# Reading a nanobody interface on MutT, one variant at a time

Our target was the mutator MutT protein from Providencia, possibly one domain of it. MutT enzymes are best known for clearing oxidized guanine nucleotides.

Target sequence: MAKFFPVKRQEEGKIMSNPQYVVVGVGVLITNRQGQILVGKRSSKHAPYWSIFGGHVDPGESFEACAIREIKEEIGIDITSPTVFGISNNVETFRQEGKHTVSICMHVEYNGTVAPQIMETDKCENLLWISPTDPLPEPHFEASRNAIDLWLTQRFYHQPI
Starting nanobody, numbered sequentially along the chain: QVQLQESGGGLVQPGGSLRLSCAASGSDISLLIFGWYRQDPGKGRELVALITSSGRKLYAGSVKGRFTISRDNAKNTVYLEMSSLKPEDTAVYYCNARRFVGGPNAENFWGQGTQVTVSS

Backbone model:
């Protein structure tokens, strides 16, 4: 029987290196008036993957508040009234990296005058507006691909393999 | 204005193959997203496969590896090649075209459907 990463805490001399938890995050699919989606190229963890922006939900935080906070932190824009449109169960990322997230897929249209810019240069090295009908930039992060596909197909959920 | 007509359905034994065709007419056909959906009686339509204007393809997990969607813009025709057919693939198959404008209320066009029956 294959073991995944250890989750048990041990007493004296039997210290667990990492507990395993399923973590909830948001992935924010930001559109412009042309229907293009904003993605960024990762420059550290998950490099060189392309992805929509987002992050983990803090305890007590709503999905909407998380989306607003993470987008401001990562790309320096203020978004309003993001809405949930789907969920992604990121089991392939778990198989590859040992971290299991469930992504709440959120949408917002951004028409503000402030251009998105990289605020965390140690984590992201490029921004790109893409059409979801075109081939996605590769390599592309699982959670991001799933969110884009759910948006394109107008579905709430795709069963992972 | 887009009109869609499916053909190629029929009766086939398990393990068999069929090719469905969807003939499209109207303006801006090359810019549309096409999909194949299927429906059992009393249920909603289930996405089977989708192909974008650039040729990007998506498949339902239940058909991945067995079905192939393609489009021939010169003939304004979308195809679904179905292989290794199973009884659970039995359904009315509908062609869908969608004008993707990047927001809610995407305009959808539907064909009349073609019956696929997989039984021995």
């Amino acid at each position: 029987m294959a073991k995944f990463f250890p989750v048990k805490r041990q007493e004296e001399g039997k210290i667990m290196s990492n507990p395993q938890y399923v973590v909830v995050g948001v992935g924010v699919l930001i559109t412009n008036r042309q229907g293009q989606i904003l993605v960024g190229k990762r420059s550290s963890k998950h490099a060189p993957y392309w992805s929509i922006f987002g992050g983990h939900v803090d305890p007590g935080e709503s999905f909407e508040a998380c989306a607003i906070r993470e987008i401001k932190e990562e790309i320096g824009i203020d978004i309003t009234s993001p809405t949930v449109f789907g969920i992604s169960n990121n089991v392939e990322t778990f198989r590859q990296e040992g971290k299991h997230t469930v992504s709440i897929c959120m949408h917002v249209e951004y028409n503000g005058t402030v251009a998105p810019q990289i605020m965390e240069t140690d984590k992201c090295e490029n921004l790109l507006w893409i059409s979801p009908t075109d081939p996605l930039p590769e390599p592309h992060f699982e959670a991001s691909r799933n969110a884009i596909d759910l948006w394109l197909t107008q579905r709430f959920y795709h069963q992972p393999i | 204005q887009v009109q869609l007509q499916e053909s190629g359905g029929g009766l086939v034994q398990p393990g068999g193959s069929l090719r469905l065709s969807c003939a499209a007419s109207g303006s801006d056909i090359s810019l549309l997203i096409f999909g194949w959906y299927r429906q059992d009686p009393g249920k909603g339509r289930e996405l089977v496969a989708l192909i974008t204007s650039s040729g990007r393809k998506l498949y339902a997990g239940s058909v991945k590896g067995r079905f192939t969607i393609s489009r021939d813009n010169a003939k304004n025709t979308v195809y679904l090649e179905m292989s290794s057919l199973k009884p659970e693939d039995t359904a009315v198959y509908y062609c869908n075209a969608r004008r993707f404008v990047g927001g809610p209320n995407a305009e959808n066009f539907w064909g009349q459907g073609t019956q696929v029956t997989v039984s021995s």

All structures and outcomes here were computed, not measured, so every statement about binding is a prediction.

The site had three main parts on the target: a loop from Pro132 to Leu136, a helical stretch including Arg145 and Ile148 to Thr153, and the loop after it, starting at Gln154. The strand residue Phe85 lay nearby.

The starting binder, our first template, met the 132–136 loop with CDR2. There Thr52, Ser54 and Arg56 hydrogen-bonded to the target's backbone, and Arg56 also formed a salt bridge with the target's Asp149. Binder Leu58 packed against Asp149 too. From CDR3, Arg98 and Phe100 covered the end of the helix, while Ile33 and Leu47 added greasy contacts at Thr133, Thr153 and Arg155.

## 1. p.Arg98Leu with p.Phe100His

Both swaps fell in CDR3. Arg98 had hydrogen-bonded to the target's Gln154 and to the backbone of Leu152. Phe100 had packed across Pro132, Thr133, Trp151 and Leu152.

Looking at this pair, the predicted binding verdict was strongly unfavorable, and the template stayed. Neither new side chain could be placed with confidence. Leucine cannot hydrogen-bond through its side chain as arginine does, which may have contributed.

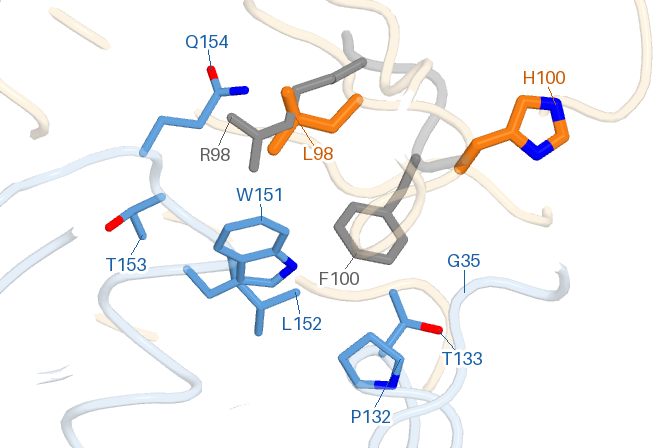
Binder p.Arg98Leu and p.Phe100His, old side chains gray and new ones orange, near target residues in blue, including Thr133, Trp151, Leu152 and Gln154. Only one of the repeated predictions is pictured each time, with dashes for its possible hydrogen bonds; some don't hold up in repeat predictions, and the text doesn't count them.

## 2. p.Ser54Gly with p.Arg56Tyr

Next came two CDR2 positions. The Ser54 side chain had hydrogen-bonded to the backbone of the target's Thr133. Arg56 had reached the backbone of Pro132, packed on Leu136 and paired with Asp149, despite sitting near the like-charged Arg145.

Relative to the template, this variant was predicted to be a much poorer binder, so it was dropped. The model gave no reliable placement for either residue. Tyrosine has no positive charge to offer Asp149, a plausible part of the loss.

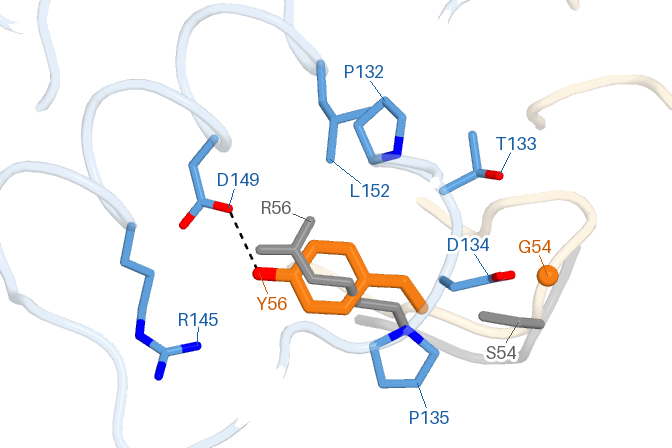
Binder p.Arg56Tyr and p.Ser54Gly, shown with target residues Pro132, Thr133, Leu152, Arg145 and Asp149.

## 3. p.Arg56His with p.Leu58Ala

Arg56 was swapped again, this time alongside its CDR2 neighbor Leu58, whose side chain had packed on the target's Asp149.

With these swaps, the binder was predicted to rank far below the template, which was kept. The new contacts could not be read with any certainty. Alanine is much smaller than leucine and histidine is shorter than arginine, so lost reach is a reasonable guess for the pair.

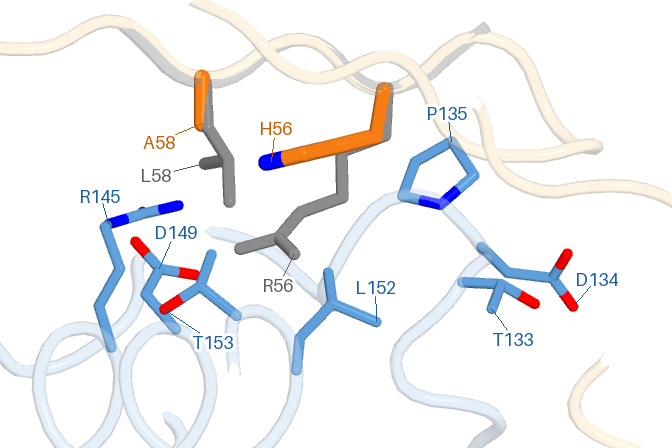
Binder p.Arg56His and p.Leu58Ala, laid onto the earlier design's pose, with target residues Asp134, Arg145, Asp149 and Thr153.

## 4. p.Leu58Ile with p.Pro104Arg

Leu58 returned with a gentler swap, one greasy side chain for another of equal size. In CDR3, Pro104 had made no lasting contact with the target.

The predicted effect of this pair on binding was favorable, by a clear margin, and the variant became the new template. Ile58 packed on Asp149, Leu152 and Thr153. Arg104 packed on Phe85, Trp151 and Gln154, and its side chain hydrogen-bonded to the backbone of Leu150, Trp151 and Arg155. Its own backbone also bonded to Gln154. Phe100 gave up its packing on Pro132 and Thr133. A long, charged side chain can make hydrogen bonds that proline cannot, which probably helped, though the two swaps were never separated.

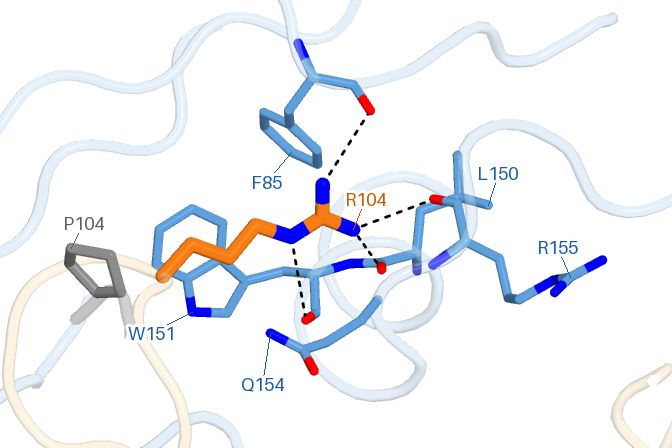
Binder p.Pro104Arg beside target residues Phe85, Leu150, Trp151, Gln154 and Arg155.

## 5. p.Thr52Phe with p.Arg56Phe and p.Gly103Pro

This variant changed three positions. Thr52 in CDR2 had packed on the target's Thr133 and hydrogen-bonded to its backbone. Arg56 now bonded to the backbone of both Pro132 and Asp134, while keeping its salt bridge to Asp149. Gly103 in CDR3 had only grazed His107, Glu109 and Trp151.

The predicted verdict was unfavorable, and heavily so; the template was unchanged. No trustworthy pose emerged for the three new residues. Phenylalanine offers neither charge nor a side-chain hydrogen bond, a likely handicap at 52 and 56.

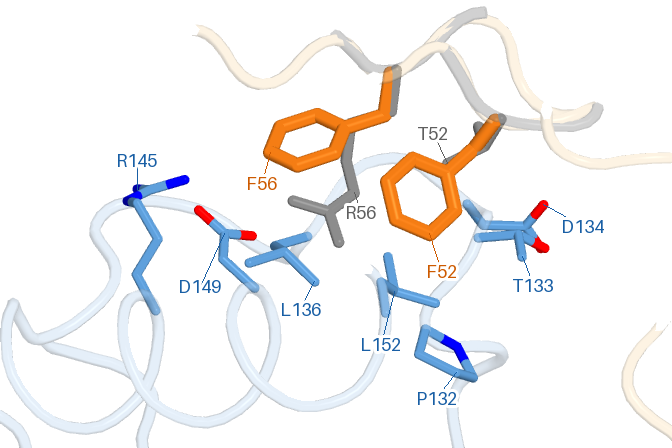
Binder p.Arg56Phe and p.Thr52Phe, laid onto the earlier design's pose, with target residues Pro132, Thr133, Asp134 and Asp149.

## 6. p.Ile58Val with p.Gly103Asp and p.Ala106Phe

Ile58 had packed on the target's Asp149, Leu152 and Thr153. In CDR3, Gly103 had been a marginal neighbor of Glu109, and Ala106 of Gln154.

Relative to the template, the variant was predicted to be a much poorer binder, and it was set aside. Val58 lost Leu152 but kept the other two contacts. Phe106 packed on Gln154. Asp103 bonded to the target's Thr31 and packed on Trp151, but it also placed a negative charge near Glu109, one possible cost. Elsewhere, Arg104 lost its bond to the backbone of Arg155.

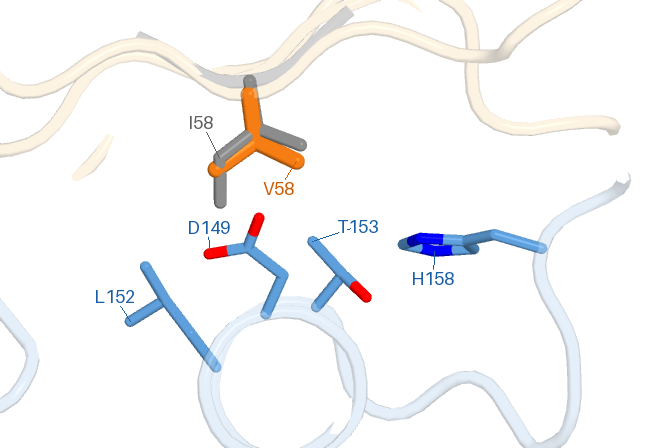
Binder p.Ile58Val near target residues Asp149, Leu152, Thr153 and His158.

## 7. p.Ile58Lys with p.Gly103Met and p.Arg104Gln

Here the greasy Ile58 became charged, the slight Gly103 became bulky, and Arg104, with its broad set of contacts from Phe85 to Arg155, became a shorter, neutral side chain.

With all three swaps, the binder was predicted to rank far below the template, which carried on. The model left all three placements uncertain. Glutamine can still hydrogen-bond, but it is shorter than arginine and uncharged, so reduced reach may have played a part.

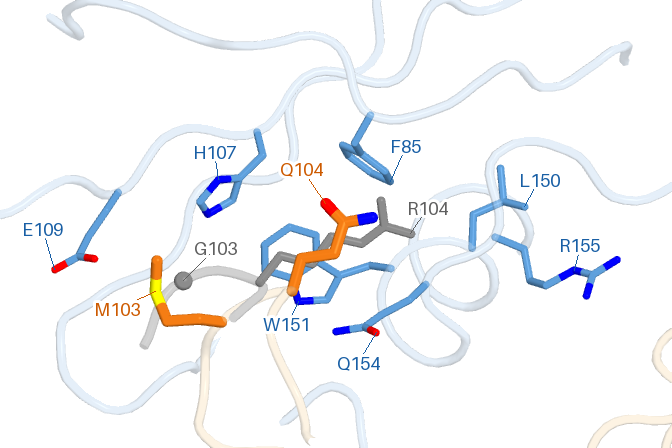
Binder p.Arg104Gln and p.Gly103Met around target residues Phe85, His107, Glu109, Trp151 and Gln154.

## 8. p.Ile33Val with p.Leu50Tyr

Ile33 in CDR1 had packed on the target's Thr133, and Leu50 in CDR2 on Thr153.

The pair's predicted effect on binding was strongly unfavorable, and the template stood. Yet Val33 still packed on Thr133, and Tyr50 gained contacts, packing on Leu152 and Thr153 and bonding to the backbone of Leu152. The visible losses were elsewhere: Ile58 left Thr153, and Arg104 lost the backbone of Arg155. These contacts don't clearly explain so large a drop.

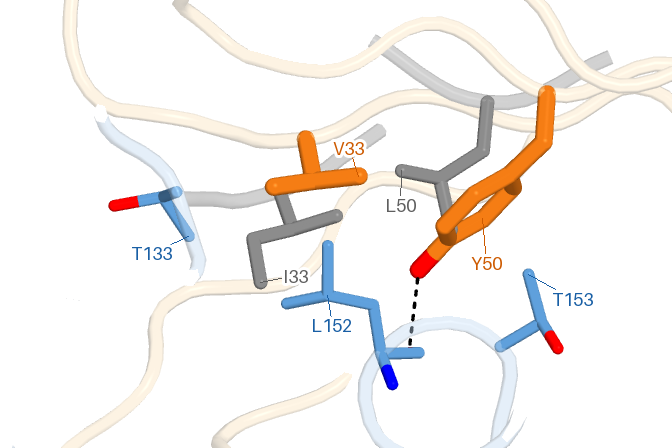
Binder p.Leu50Tyr and p.Ile33Val with target residues Thr133, Leu152 and Thr153.

## 9. p.Ser54Gly with p.Arg98Lys and p.Gly102Arg

Two familiar positions came back. Ser54 still used its side chain to bond to the backbone of Thr133, and Arg98 still held Gln154 and the backbone of Leu152. Gly102 in CDR3 had no steady contact.

Looking at this trio, the predicted verdict was favorable, again clearly, and it became the new template. Gly54 met Thr133 backbone to backbone. Lys98 kept its bond to Gln154 but lost the one to Leu152, and Arg102 found no steady partner. Arg56 added packing on Pro135, and binder Lys64 packed on Ile161. The contacts don't say which swap deserves credit.

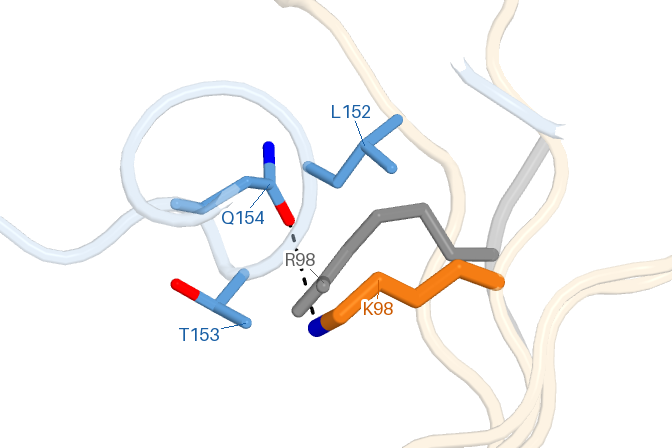
Binder p.Arg98Lys with target residues Leu152, Thr153 and Gln154.

## 10. p.Arg56Lys with p.Arg104Gly

Both arginines were now well engaged. Arg56 held the backbone of Pro132, packed along the loop and paired with Asp149. Arg104 still spanned Phe85 to Arg155.

Relative to the template, this was predicted to be a much poorer binder, and it was not kept. Lys56 preserved the salt bridge to Asp149 and packed on Leu152, but lost the Pro132 bond and the loop packing. Gly104 only skimmed His107, Glu109 and Trp151. Glycine has no side chain with which to replace arginine's contacts, a probable contributor.

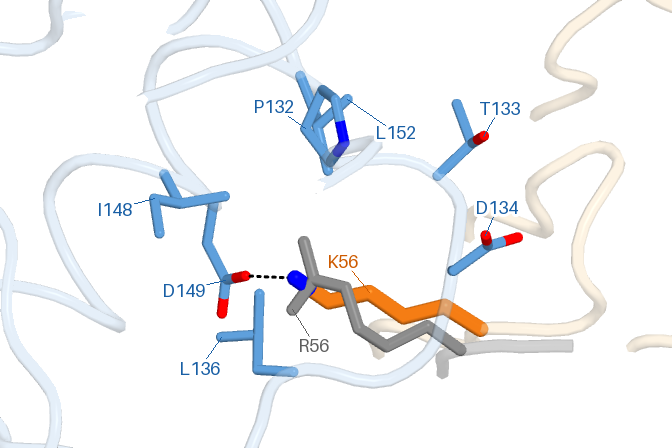
Binder p.Arg56Lys near target residues Pro132, Asp134, Leu136, Asp149 and Leu152.

## 11. p.Ile58Lys with p.Arg104Tyr

Ile58 had packed on Asp149 and Thr153. Arg104 was swapped for an aromatic residue.

With this pair, the binder was predicted to rank far below the template, which remained in place. Lys58 did form a salt bridge with Asp149 and packed on His158. Tyr104 kept Trp151 and Gln154 but lost Phe85 and every side-chain bond to the target's backbone. The ring apparently could not stand in for arginine's hydrogen bonding.

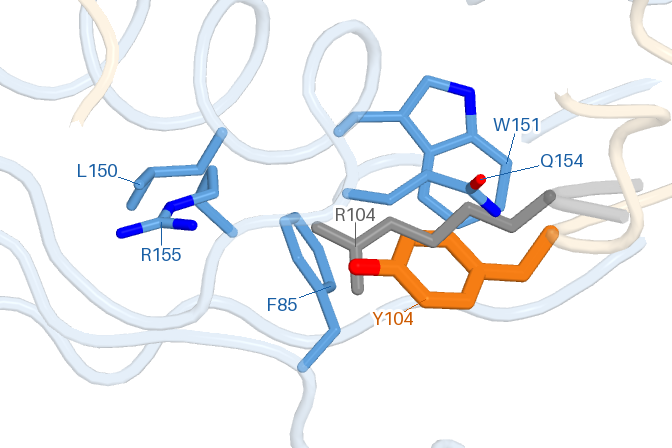
Binder p.Arg104Tyr beside target residues Phe85, Leu150, Trp151, Gln154 and Arg155.

## 12. p.Gly54Lys with p.Ile58Arg

Gly54 had its backbone pairing with Thr133, and Ile58 its packing on Asp149 and Thr153. Both became long and positively charged.

The predicted effect on binding was unfavorable, by a large margin, and the template was retained. Neither side chain settled into a dependable pose. Added positive charge near the target's Arg145 may have been unwelcome.

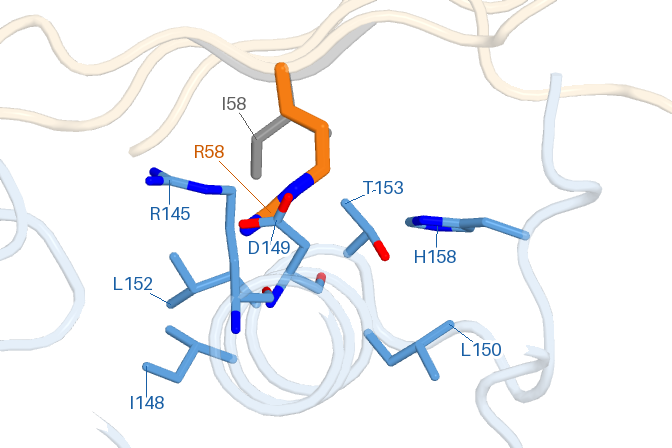
Binder p.Ile58Arg, laid onto the earlier design's pose, with target residues Arg145, Asp149, Leu152 and His158.

## 13. p.Lys98Met with p.Phe100Leu and p.Asn108Arg

All three CDR3 residues met Gln154: Lys98 and Asn108 by hydrogen bonds, and Phe100 by packing, which also covered Leu152.

The predicted verdict was unfavorable, though less severely than in most losing variants, and the template held. Arg108 kept its bond to Gln154. Met98 and Leu100 made only fleeting contacts. Methionine lacks lysine's charged, hydrogen-bonding end, which fits the lost bond at 98.

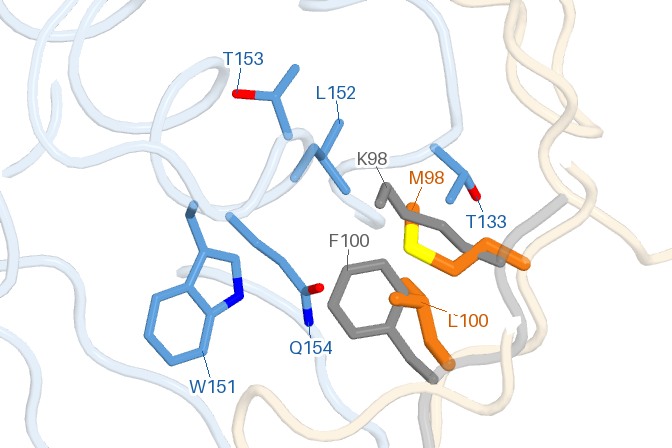
Binder p.Phe100Leu and p.Lys98Met near target residues Thr133, Trp151, Leu152 and Gln154.

## 14. p.Phe100Asp with p.Arg104Met

Phe100 had packed on Leu152 and Gln154, and Arg104 had its full network.

Relative to the template, the variant was predicted to be a much poorer binder, and it went no further. Neither new residue made a steady contact, and Lys98 lost its bond to Gln154. A small, charged aspartate is a poor substitute for a greasy ring, a likely part of the loss.

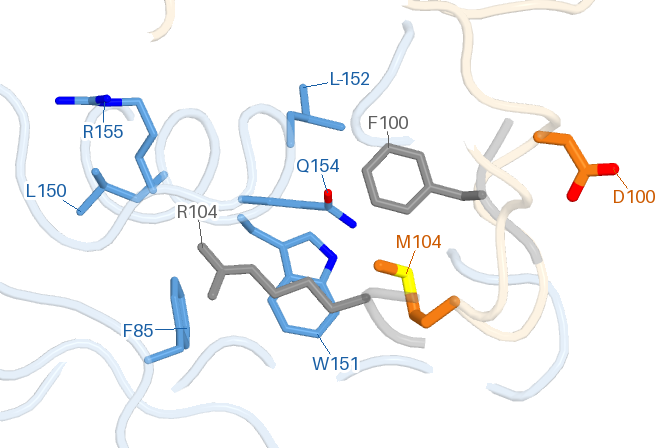
Binder p.Arg104Met and p.Phe100Asp with target residues Phe85, Trp151, Leu152, Gln154 and Arg155.

## 15. p.Gly54Tyr with p.Arg56Trp

The last variant put two large aromatics into CDR2, replacing the Gly54 backbone pairing and the many-sided Arg56.

With these swaps, the binder was predicted to rank far below the template. Neither aromatic could be positioned confidently. Tryptophan is bulky but uncharged, so it could not replace the salt bridge to Asp149.

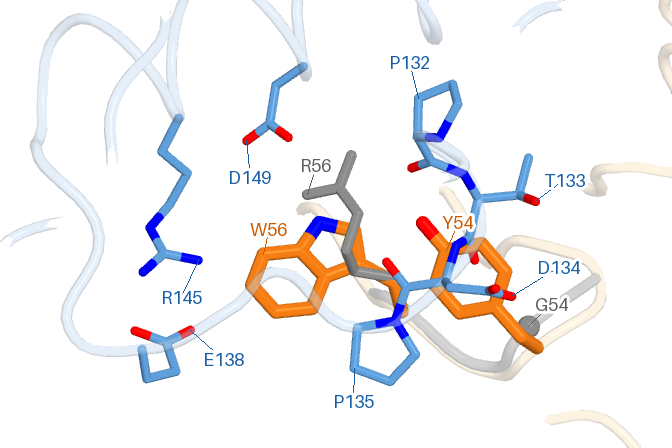
Binder p.Arg56Trp and p.Gly54Tyr, laid onto the earlier design's pose, with target residues Pro132, Asp134, Arg145 and Asp149.

## The final design, and what this target wants

The best design overall was the variant from section 9, predicted to be far better than the start. It carried Gly54, Ile58, Lys98, Arg102 and Arg104.

Final sequence: QVQLQESGGGLVQPGGSLRLSCAASGSDISLLIFGWYRQDPGKGRELVALITSGGRKIYAGSVKGRFTISRDNAKNTVYLEMSSLKPEDTAVYYCNAKRFVRGRNAENFWGQGTQVTVSS

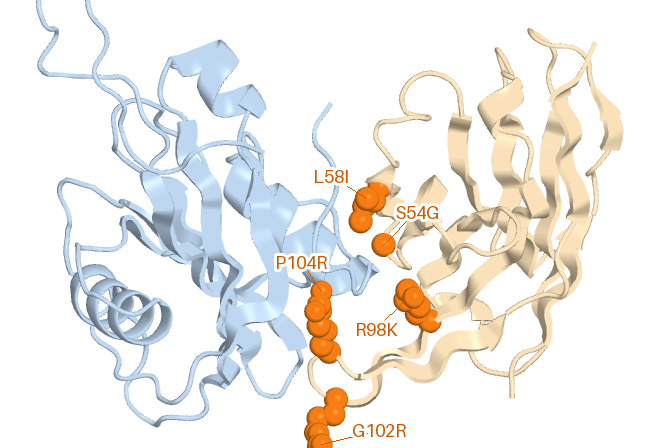
The whole final complex, with the target pale blue, the binder pale orange and the side chains that differ from the start as orange spheres.

The predictions favor arginine at binder position 56, bridging the 132–136 loop and Asp149. Tyrosine, histidine, phenylalanine, lysine and tryptophan all appeared there in losing variants, and lysine's case suggests that charge alone is not enough. They also favor arginine at 104, where glutamine, glycine, tyrosine and methionine fared no better.

At 58, a mid-sized greasy residue looks best. Isoleucine was in a winning pair, while alanine, valine, lysine and arginine were all in losing sets. At 100, phenylalanine is favored over histidine, leucine or aspartate. Position 98 seems to want a side chain that can hydrogen-bond to Gln154, as arginine and lysine did; leucine and methionine did not hold that bond.

Position 54 tolerated glycine in one winning set, whereas lysine and tyrosine there came with large losses. Thr52, Ile33 and Leu50 are best left alone on this evidence, though each was tested only once.

Every variant combined swaps, so these lessons describe patterns, not isolated effects. The broad advice is to keep the two arginines and the greasy contacts between them, and to avoid trading them for bulk or charge alone.